# Substitutions in a minibinder against a DoxX-like family protein

The target was a DoxX-like family protein from Mycobacteriales.

Target sequence: MATLIDARAAAASRRRIIGYWVTTVLLAAEMLLGGTWGILRIPYARDMMQHLGYPDYFPVLLGVWYTLGGIALLAPGFPRLKEWAYAGATFVYTGAIVSHLAVDDHVRMVVAPLFFLALTCTSWALRPPSRRLAAAR

Starting binder sequence: PERERRRRALEARLRELEESRERYLEYASSPLGHFRFMPLQAPELVEFVDGQIAETRAALAELA

Predicted complex (target, then binder):
């Protein structure tokens, strides 16, 4: 009886760690790739920002923060900096939703930011203790 | 001279826009494009680029 309870607890812990890393790697991959493309002003990034009505410097500005955020999410330690990165990602994706609605885009355009917002929330909620702010705080 | 420089710039812009339009459609069919939901985004991007193409062609016509 105790052995079965221990096995279920170990399996649950493993699923949480796997869920954390899957969501975090997918989110960080998006932030690093999208950040790089924004910094380089590739036509896709430039045209999307122009479509949304943002000035020409905005892809670079956002790309720098996006890249730094992705690095922060992957780096060991730095739990307070990670909190800032998750907050920044939340603002980026909710801002993207508002931006698409503001220019009267078809609702399908908010699917991508909703997906990455879900990754952001899930990655944050499933963090292992070493990547969270200390409980004694 | 300045008019010719303007015309060459507009022709280069038009070529760049047409290439970007093709790249969006190609990217939308790729695995990386699917991860970023490009198949859902491409219609709005193509519409935006087609508007830019029309403006550039109109500007070229005014120089003729």
């Amino acid at each position: 009886m105790a052995t079965l309870i221990d096995a279920r607890a170990a399996a649950a812990s493993r699923r949480r760690i796997i869920g954390y890393w899957v969501t975090t790697v997918l989110l960080a991959a998006e932030m690093l790739l999208g950040g790089t493309w924004g910094i380089l002003r590739i036509p896709y990034a430039r045209d999307m920002m122009q479509h949304l009505g943002y000035p020409d410097y905005f892809p670079v500005l956002l790309g720098v923060w996006y890249t730094l955020g992705g690095i922060a999410l992957l780096a060991p330690g730095f739990p307070r900096l990670k909190e800032w990165a998750y907050a920044g990602a939340t603002f980026v994706y909710t801002g993207a939703i508002v931006s698409h609605l503001a220019v009267d885009d078809h609702v399908r355009m908010v699917v991508a930011p909703l997906f990455f917002l879900a990754l952001t929330c899930t990655s944050w909620a499933l963090r292992p203790p070493s990547r969270r702010l200390a409980a004694a705080r | 001279p300045e008019r010719e420089r303007r015309r060459r710039a507009l022709e280069a812009r038009l070529r760049e826009l047409e290439e970007s339009r093709e790249r969006y459609l190609e990217y939308a069919s790729s695995p990386l494009g699917h991860f970023r939901f490009m198949p859902l985004q491409a219609p709005e991007l193509v519409e935006f680029v087609d508007g830019q193409i029309a403006e550039t062609r109109a500007a070229l016509a005014e120089l003729a």

All structures and binding outcomes were computational predictions, and none was measured.

## Step 1: E44T

Binder E44, in helix 2, was replaced by threonine. The glutamate had touched target M109, hydrogen-bonded to the backbone of target H106 and formed a salt bridge with target R108, while lying against the like-charged target D105.

Predicted affinity for the E44T variant went up, and it became the reference. T44 hydrogen-bonded to target R108 and rested against target H51 and M109. Relief of the repulsion from target D105 probably outweighed the lost salt bridge.

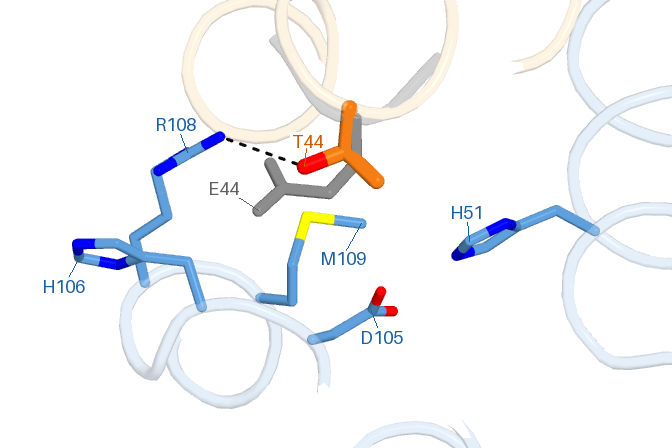
E44T with target H51, D105, H106, R108 and M109, showing the old side chain in gray, the new in orange and target residues in blue. In every panel, a dashed line is a polar contact in that particular model; the text goes by what most predictions agree on, which may be fewer bonds.

## Step 2: Y27K, F35M, F37V

Binder Y27, in helix 1, had touched target I42. In the binder's loop, F35 had contacted target L26, A29, E30 and F116, and F37 had lain against target V111, A112, F115 and F116.

In this variant, predicted recognition of the target was far poorer, and the reference stood. The complex could not be modelled reliably. Removing these aromatic rings probably cost nonpolar packing, although the substitutions could not be judged separately.

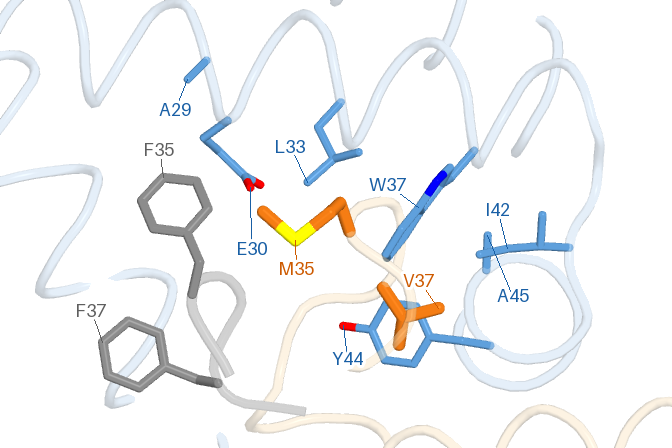
F35M and F37V, laid onto the earlier design's pose, with target residues including L33, W37 and Y44.

## Step 3: L32M, F37Y, L45R

Binder L32, in the loop, had touched target L33 and W37, while binder F37 occupied the nonpolar patch around target F115. Binder L45, in helix 2, had rested on target Y44 and M48.

Relative to the reference, the variant was predicted to bind far worse and was discarded. No dependable pose emerged. Either a hydroxyl at position 37 or a charge at 45 could have been costly to bury against nonpolar side chains.

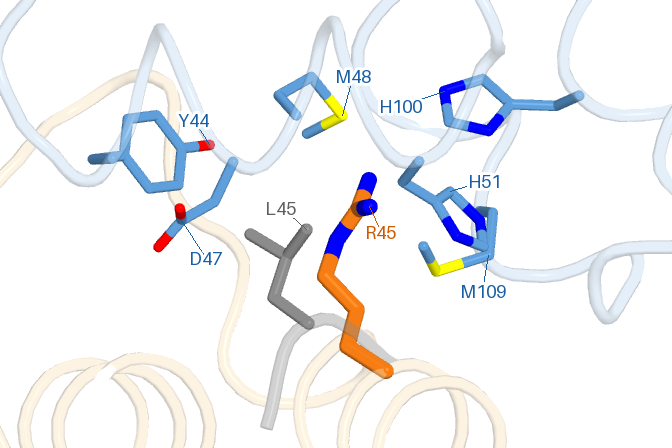
L45R with target residues including Y44, D47, M48 and H51.

## Step 4: E16S, R23M, F48S

In the binder's helix 1, E16 had formed a salt bridge with target R46, and R23 had grazed target P43. Binder F48, in helix 2, had covered target D47, Q50 and H51.

With these substitutions, modelled binding was poorer, so the reference was kept. S16 hydrogen-bonded to target R46, M23 settled against target P43, and S48 touched and hydrogen-bonded to target H51 alone. The new bonds probably did not make up for the lost charge pair and ring surface.

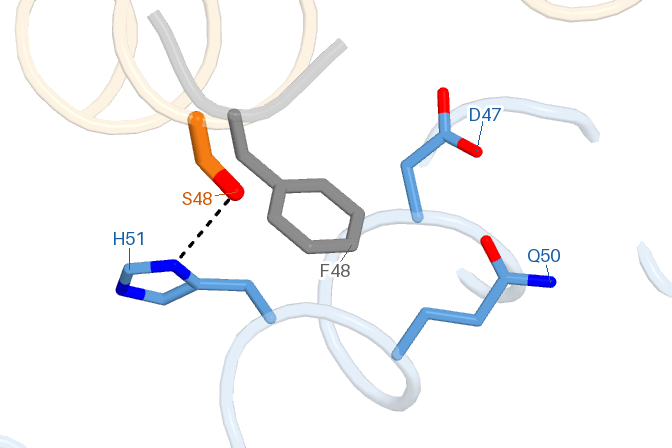
F48S with target D47, Q50 and H51.

## Step 5: R36Y, F48Q

Binder R36, in the loop, had formed a salt bridge with target E30 and touched target L33 and W37. Binder F48 had lain across target D47, Q50 and H51.

Were this pair adopted, the target was expected to be held far more weakly, and it was set aside. The variant's placement was uncertain. Loss of the ring at position 48, as in step 4, may have contributed.

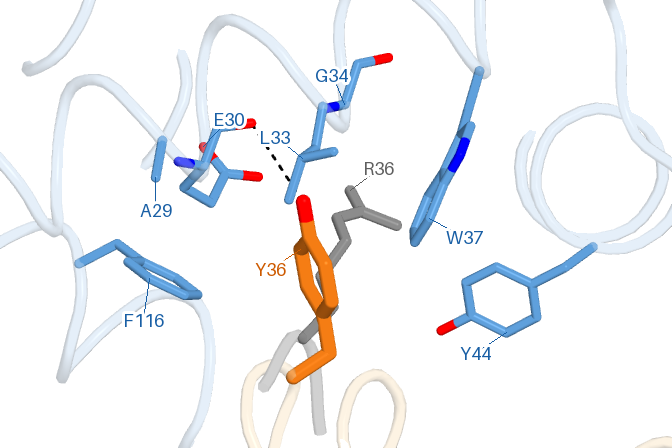
R36Y with target residues including E30, L33 and W37.

## Step 6: R36Y, Q41Y, F48Y

Binder R36 and F48 began with the contacts described in step 5. Binder Q41, in helix 2, had hydrogen-bonded to target Y44 and touched target Y44, M48 and M109.

Taken together, the tyrosines were predicted to disfavor binding, and the reference remained. Y36 kept the packing but lost the salt bridge. Y41 reached target A112 but gave up the hydrogen bond to target Y44, while Y48 added one to target Q50. The lost polar interactions may have outweighed the gains.

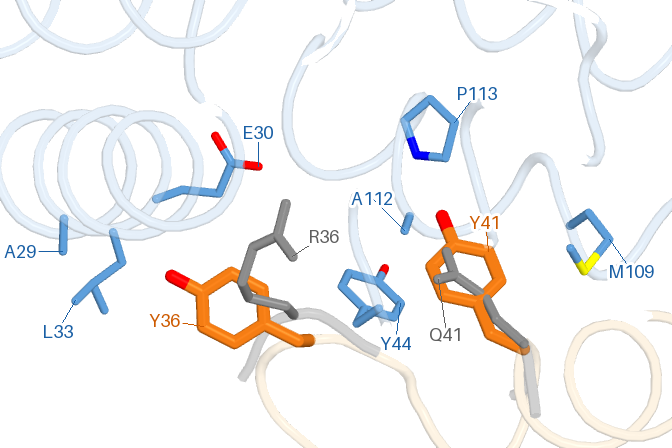
R36Y and Q41Y with target residues including E30, L33, Y44, M109 and A112.

## Step 7: S20T, L40Y

Binder S20, in helix 1, had touched target P43 and hydrogen-bonded to target R46. Binder L40, in helix 2, had contacted target V111 and made a backbone hydrogen bond to target R108.

Predicted affinity for this variant stayed about the same, leaving the reference in place. T20 only brushed target P43 and D47. Y40 kept the leucine's interactions and added packing against target R108. Position 40 may have tolerated the ring because its hydrogen bond came from the backbone.

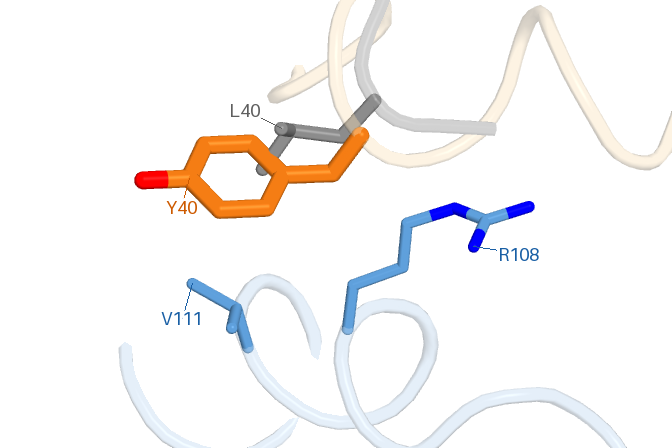
L40Y with target R108 and V111.

## Step 8: P39A, Q41E, F48W

All of these substitutions lay in the binder's helix 2. P39 had made no lasting target contact, Q41 had hydrogen-bonded to target Y44 beside target M48 and M109, and F48 had covered target D47, Q50 and H51.

In this variant, modelled recognition of the target was better, and it became the reference. A39 made no steady contact, E41 retained the bond to target Y44 and the contact with target M109, and W48 covered the same residues as the phenylalanine. A carboxylate is a strong hydrogen-bond acceptor and an indole offers a broader surface, so either could have helped, but neither was tested alone.

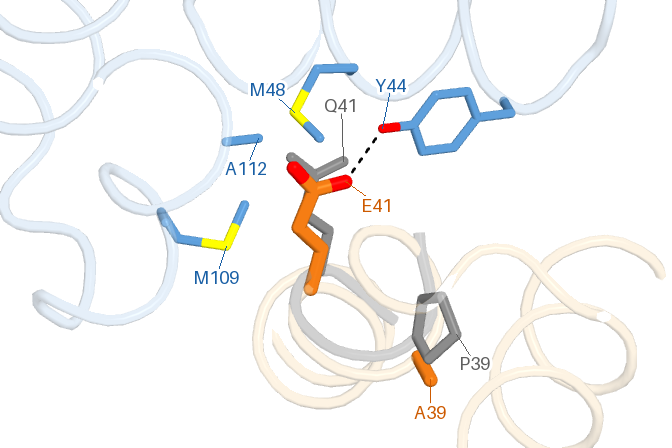
Q41E and P39A with target Y44, M48, M109 and A112.

## Step 9: S29A, R36P

Neither binder S29, in helix 1, nor binder R36, in the loop, had touched the target consistently in the new reference.

Relative to that reference, the pair was predicted to bind better and was carried forward. The new residues also lacked steady contacts, although binder E41 now touched target M48 and binder T44 touched target H51. Direct contacts at the substituted sites did not explain the gain. Alanine may have stabilized the helix, or proline stiffened the loop.

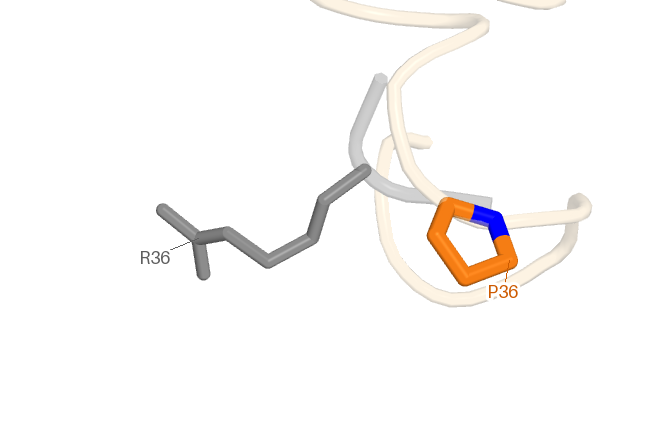
R36P, with no target residue close enough to be drawn.

## Step 10: Y27W, F35Y

Binder Y27 had rested against target Y44, and binder F35 against target W37.

With both substitutions made, computed binding was comparable, and the reference was retained. W27 stayed on target Y44, while Y35 hydrogen-bonded to target E30 and touched target F116. Binder Y24 lost its packing on target Y44, and binder T44 left target H51. Gains and losses may have cancelled, with aromatic rings preserved at both sites.

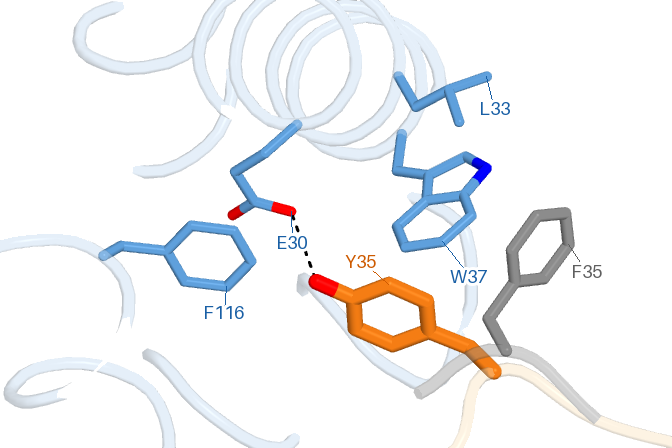
F35Y with target E30, L33, W37 and F116.

## Step 11: M38E, E41K

Binder M38, in helix 2, had contacted target W37 and Y44. Binder E41 had hydrogen-bonded to target Y44 and touched target M48 and M109.

Were these substitutions adopted, the target was predicted to be held far more weakly, so they were dropped. E38 touched only target Y44, K41 reproduced the glutamate's contacts, and binder Y27 and T44 lost packing. These modest shifts did not explain so large a fall. The new charges may have been poorly accommodated among aromatic and methionine side chains.

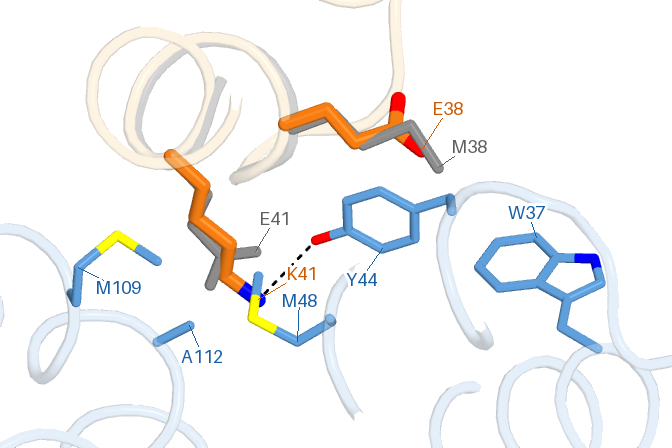
E41K and M38E with target W37, Y44, M48, M109 and A112.

## Step 12: R23M, P43I, L45N

Binder R23 had touched target P43. In the binder's helix 2, P43 had lain against target R108, and L45 against target Y44 and M48.

Taken as a set, the substitutions were predicted to disfavor binding strongly, and the reference stood. No trustworthy complex was obtained. As in step 3, a polar replacement for binder L45 may have spoiled nonpolar packing, though losing the proline could also have altered the backbone.

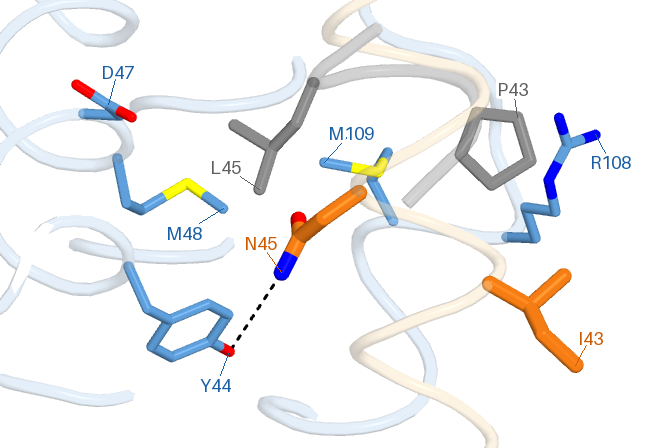
L45N and P43I with target Y44, D47, M48, R108 and M109.

## Step 13: P1S, M38S, E47A

Binder P1, at the N-terminus, had no persistent target contact. Binder M38 had touched target W37 and Y44, and binder E47, in helix 2, had just reached target R108.

Predicted affinity for this variant went up, making it the reference. S1 and A47 made no steady contacts, and S38 touched only target Y44. Binder F35 gained contacts with target I42 and Y44, while binder R23 came near the like-charged target R46. The small, neutral serine at position 38 may have made room for the F35 ring, but its effect was not isolated.

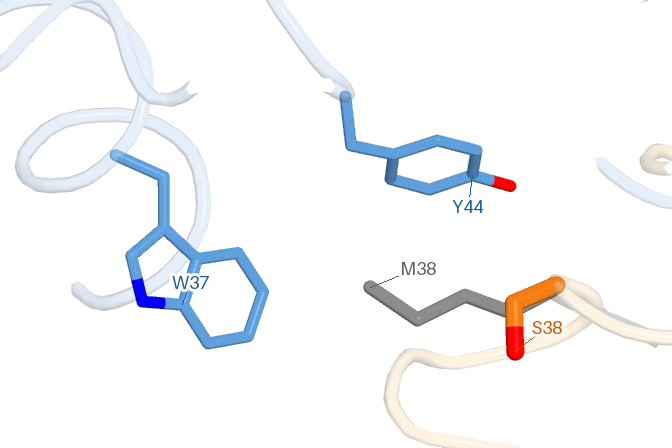
M38S with target W37 and Y44.

## Step 14: F35L, E41V, L45Y

Binder F35 had packed against target W37, I42 and Y44. Binder E41 had hydrogen-bonded to target Y44 and touched target M48 and M109, while binder L45 rested on target Y44 and M48.

In this variant, predicted recognition of the target was far poorer, and it was discarded. Its binding mode could not be assigned with confidence. Every substitution altered a partner of target Y44, so the lost ring, lost hydrogen bond and added bulk may together have disrupted that site.

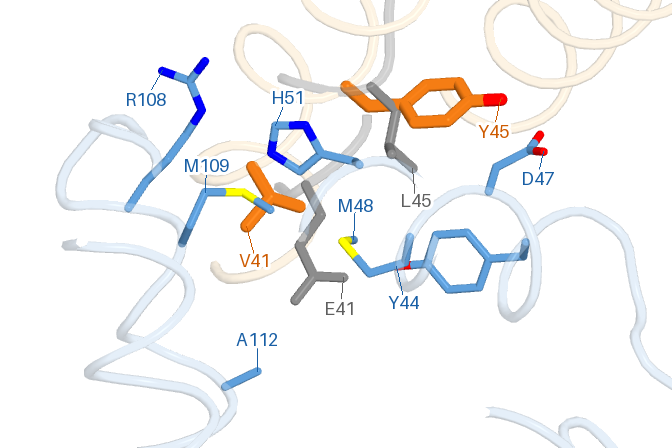
E41V and L45Y, laid onto the earlier design's pose, with target residues including Y44, M48 and M109.

## Step 15: R13H, S20K, R23Y

In the binder's helix 1, R13 had skimmed target Q50, S20 had hydrogen-bonded to target D47, and R23 had touched target P43 near target R46.

Relative to the reference, the variant was predicted to bind worse and was not kept. H13 made no steady contact, K20 placed a positive charge near target R46, and Y23 touched target P43 and Y44. Binder H34 gained contacts, but binder Y24 lost its packing on target Y44 and its bond to the backbone of target P43. Repulsion at position 20 and disturbance of binder Y24 were plausible causes.

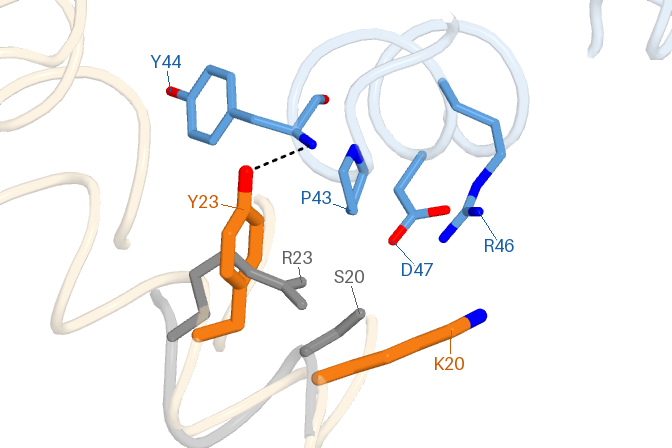
R23Y and S20K with target P43, Y44, R46 and D47.

## Step 16: E16R, F35D

Binder E16 had formed a salt bridge with target R46, and binder F35 had contacted target W37, I42 and Y44.

With this pair, computed binding was poorer, and the reference was unchanged. Neither new residue stayed in contact with the target, and binder P36 lost its contact with target W37. Charge reversal opposite an arginine and an aspartate in place of a nonpolar ring probably both contributed.

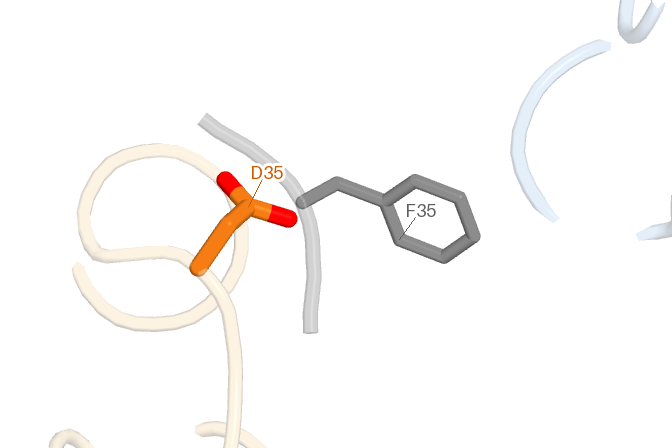
F35D, with the old binder laid onto the new pose and no target residue close enough to be drawn.

## Final design and target preferences

The best design came from step 13 and carried P1S, S29A, R36P, M38S, P39A, Q41E, E44T, E47A and F48W. Its interface was modelled with confidence, and its predicted binding was far better than that of the starting design.

Final binder sequence: SERERRRRALEARLRELEESRERYLEYAASPLGHFPFSALEAPTLVAWVDGQIAETRAALAELA

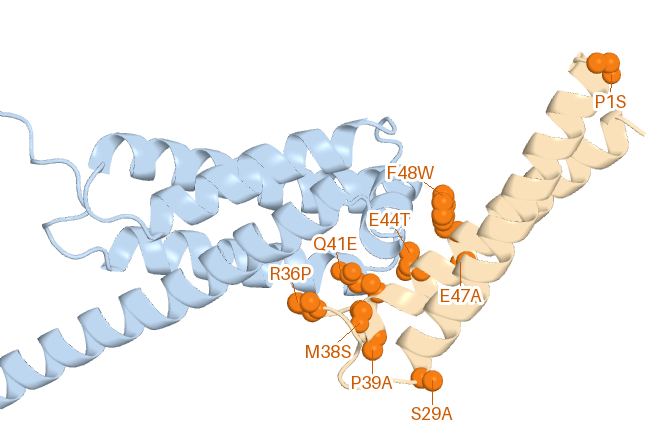
The final complex, with the target in pale blue, the binder in pale orange and side chains that differ from the start as orange spheres.

The predictions favored close packing around target Y44, supplied by binder Y24, Y27, F35, S38 and L45, with a hydrogen bond from binder E41. They favored aromatic residues at binder positions 27 and 35, phenylalanine at 37 against target V111, A112, F115 and F116, and tryptophan at 48 over target D47, Q50 and H51. Among polar contacts, they favored glutamate at 16 opposite target R46, a small hydroxyl residue at 20, and neutral threonine at 44, which bonded to target R108 alongside the backbone of binder L40. Proline at 36 and serine at 38 may have helped indirectly.

Only E44T was tested alone, so the other preferences were inferred from grouped substitutions. On that evidence, the predictions argued against replacing binder F37 or L45, removing the ring at 35 or 48, placing positive charge at 16, 20 or 41, and placing glutamate at 38 or 44.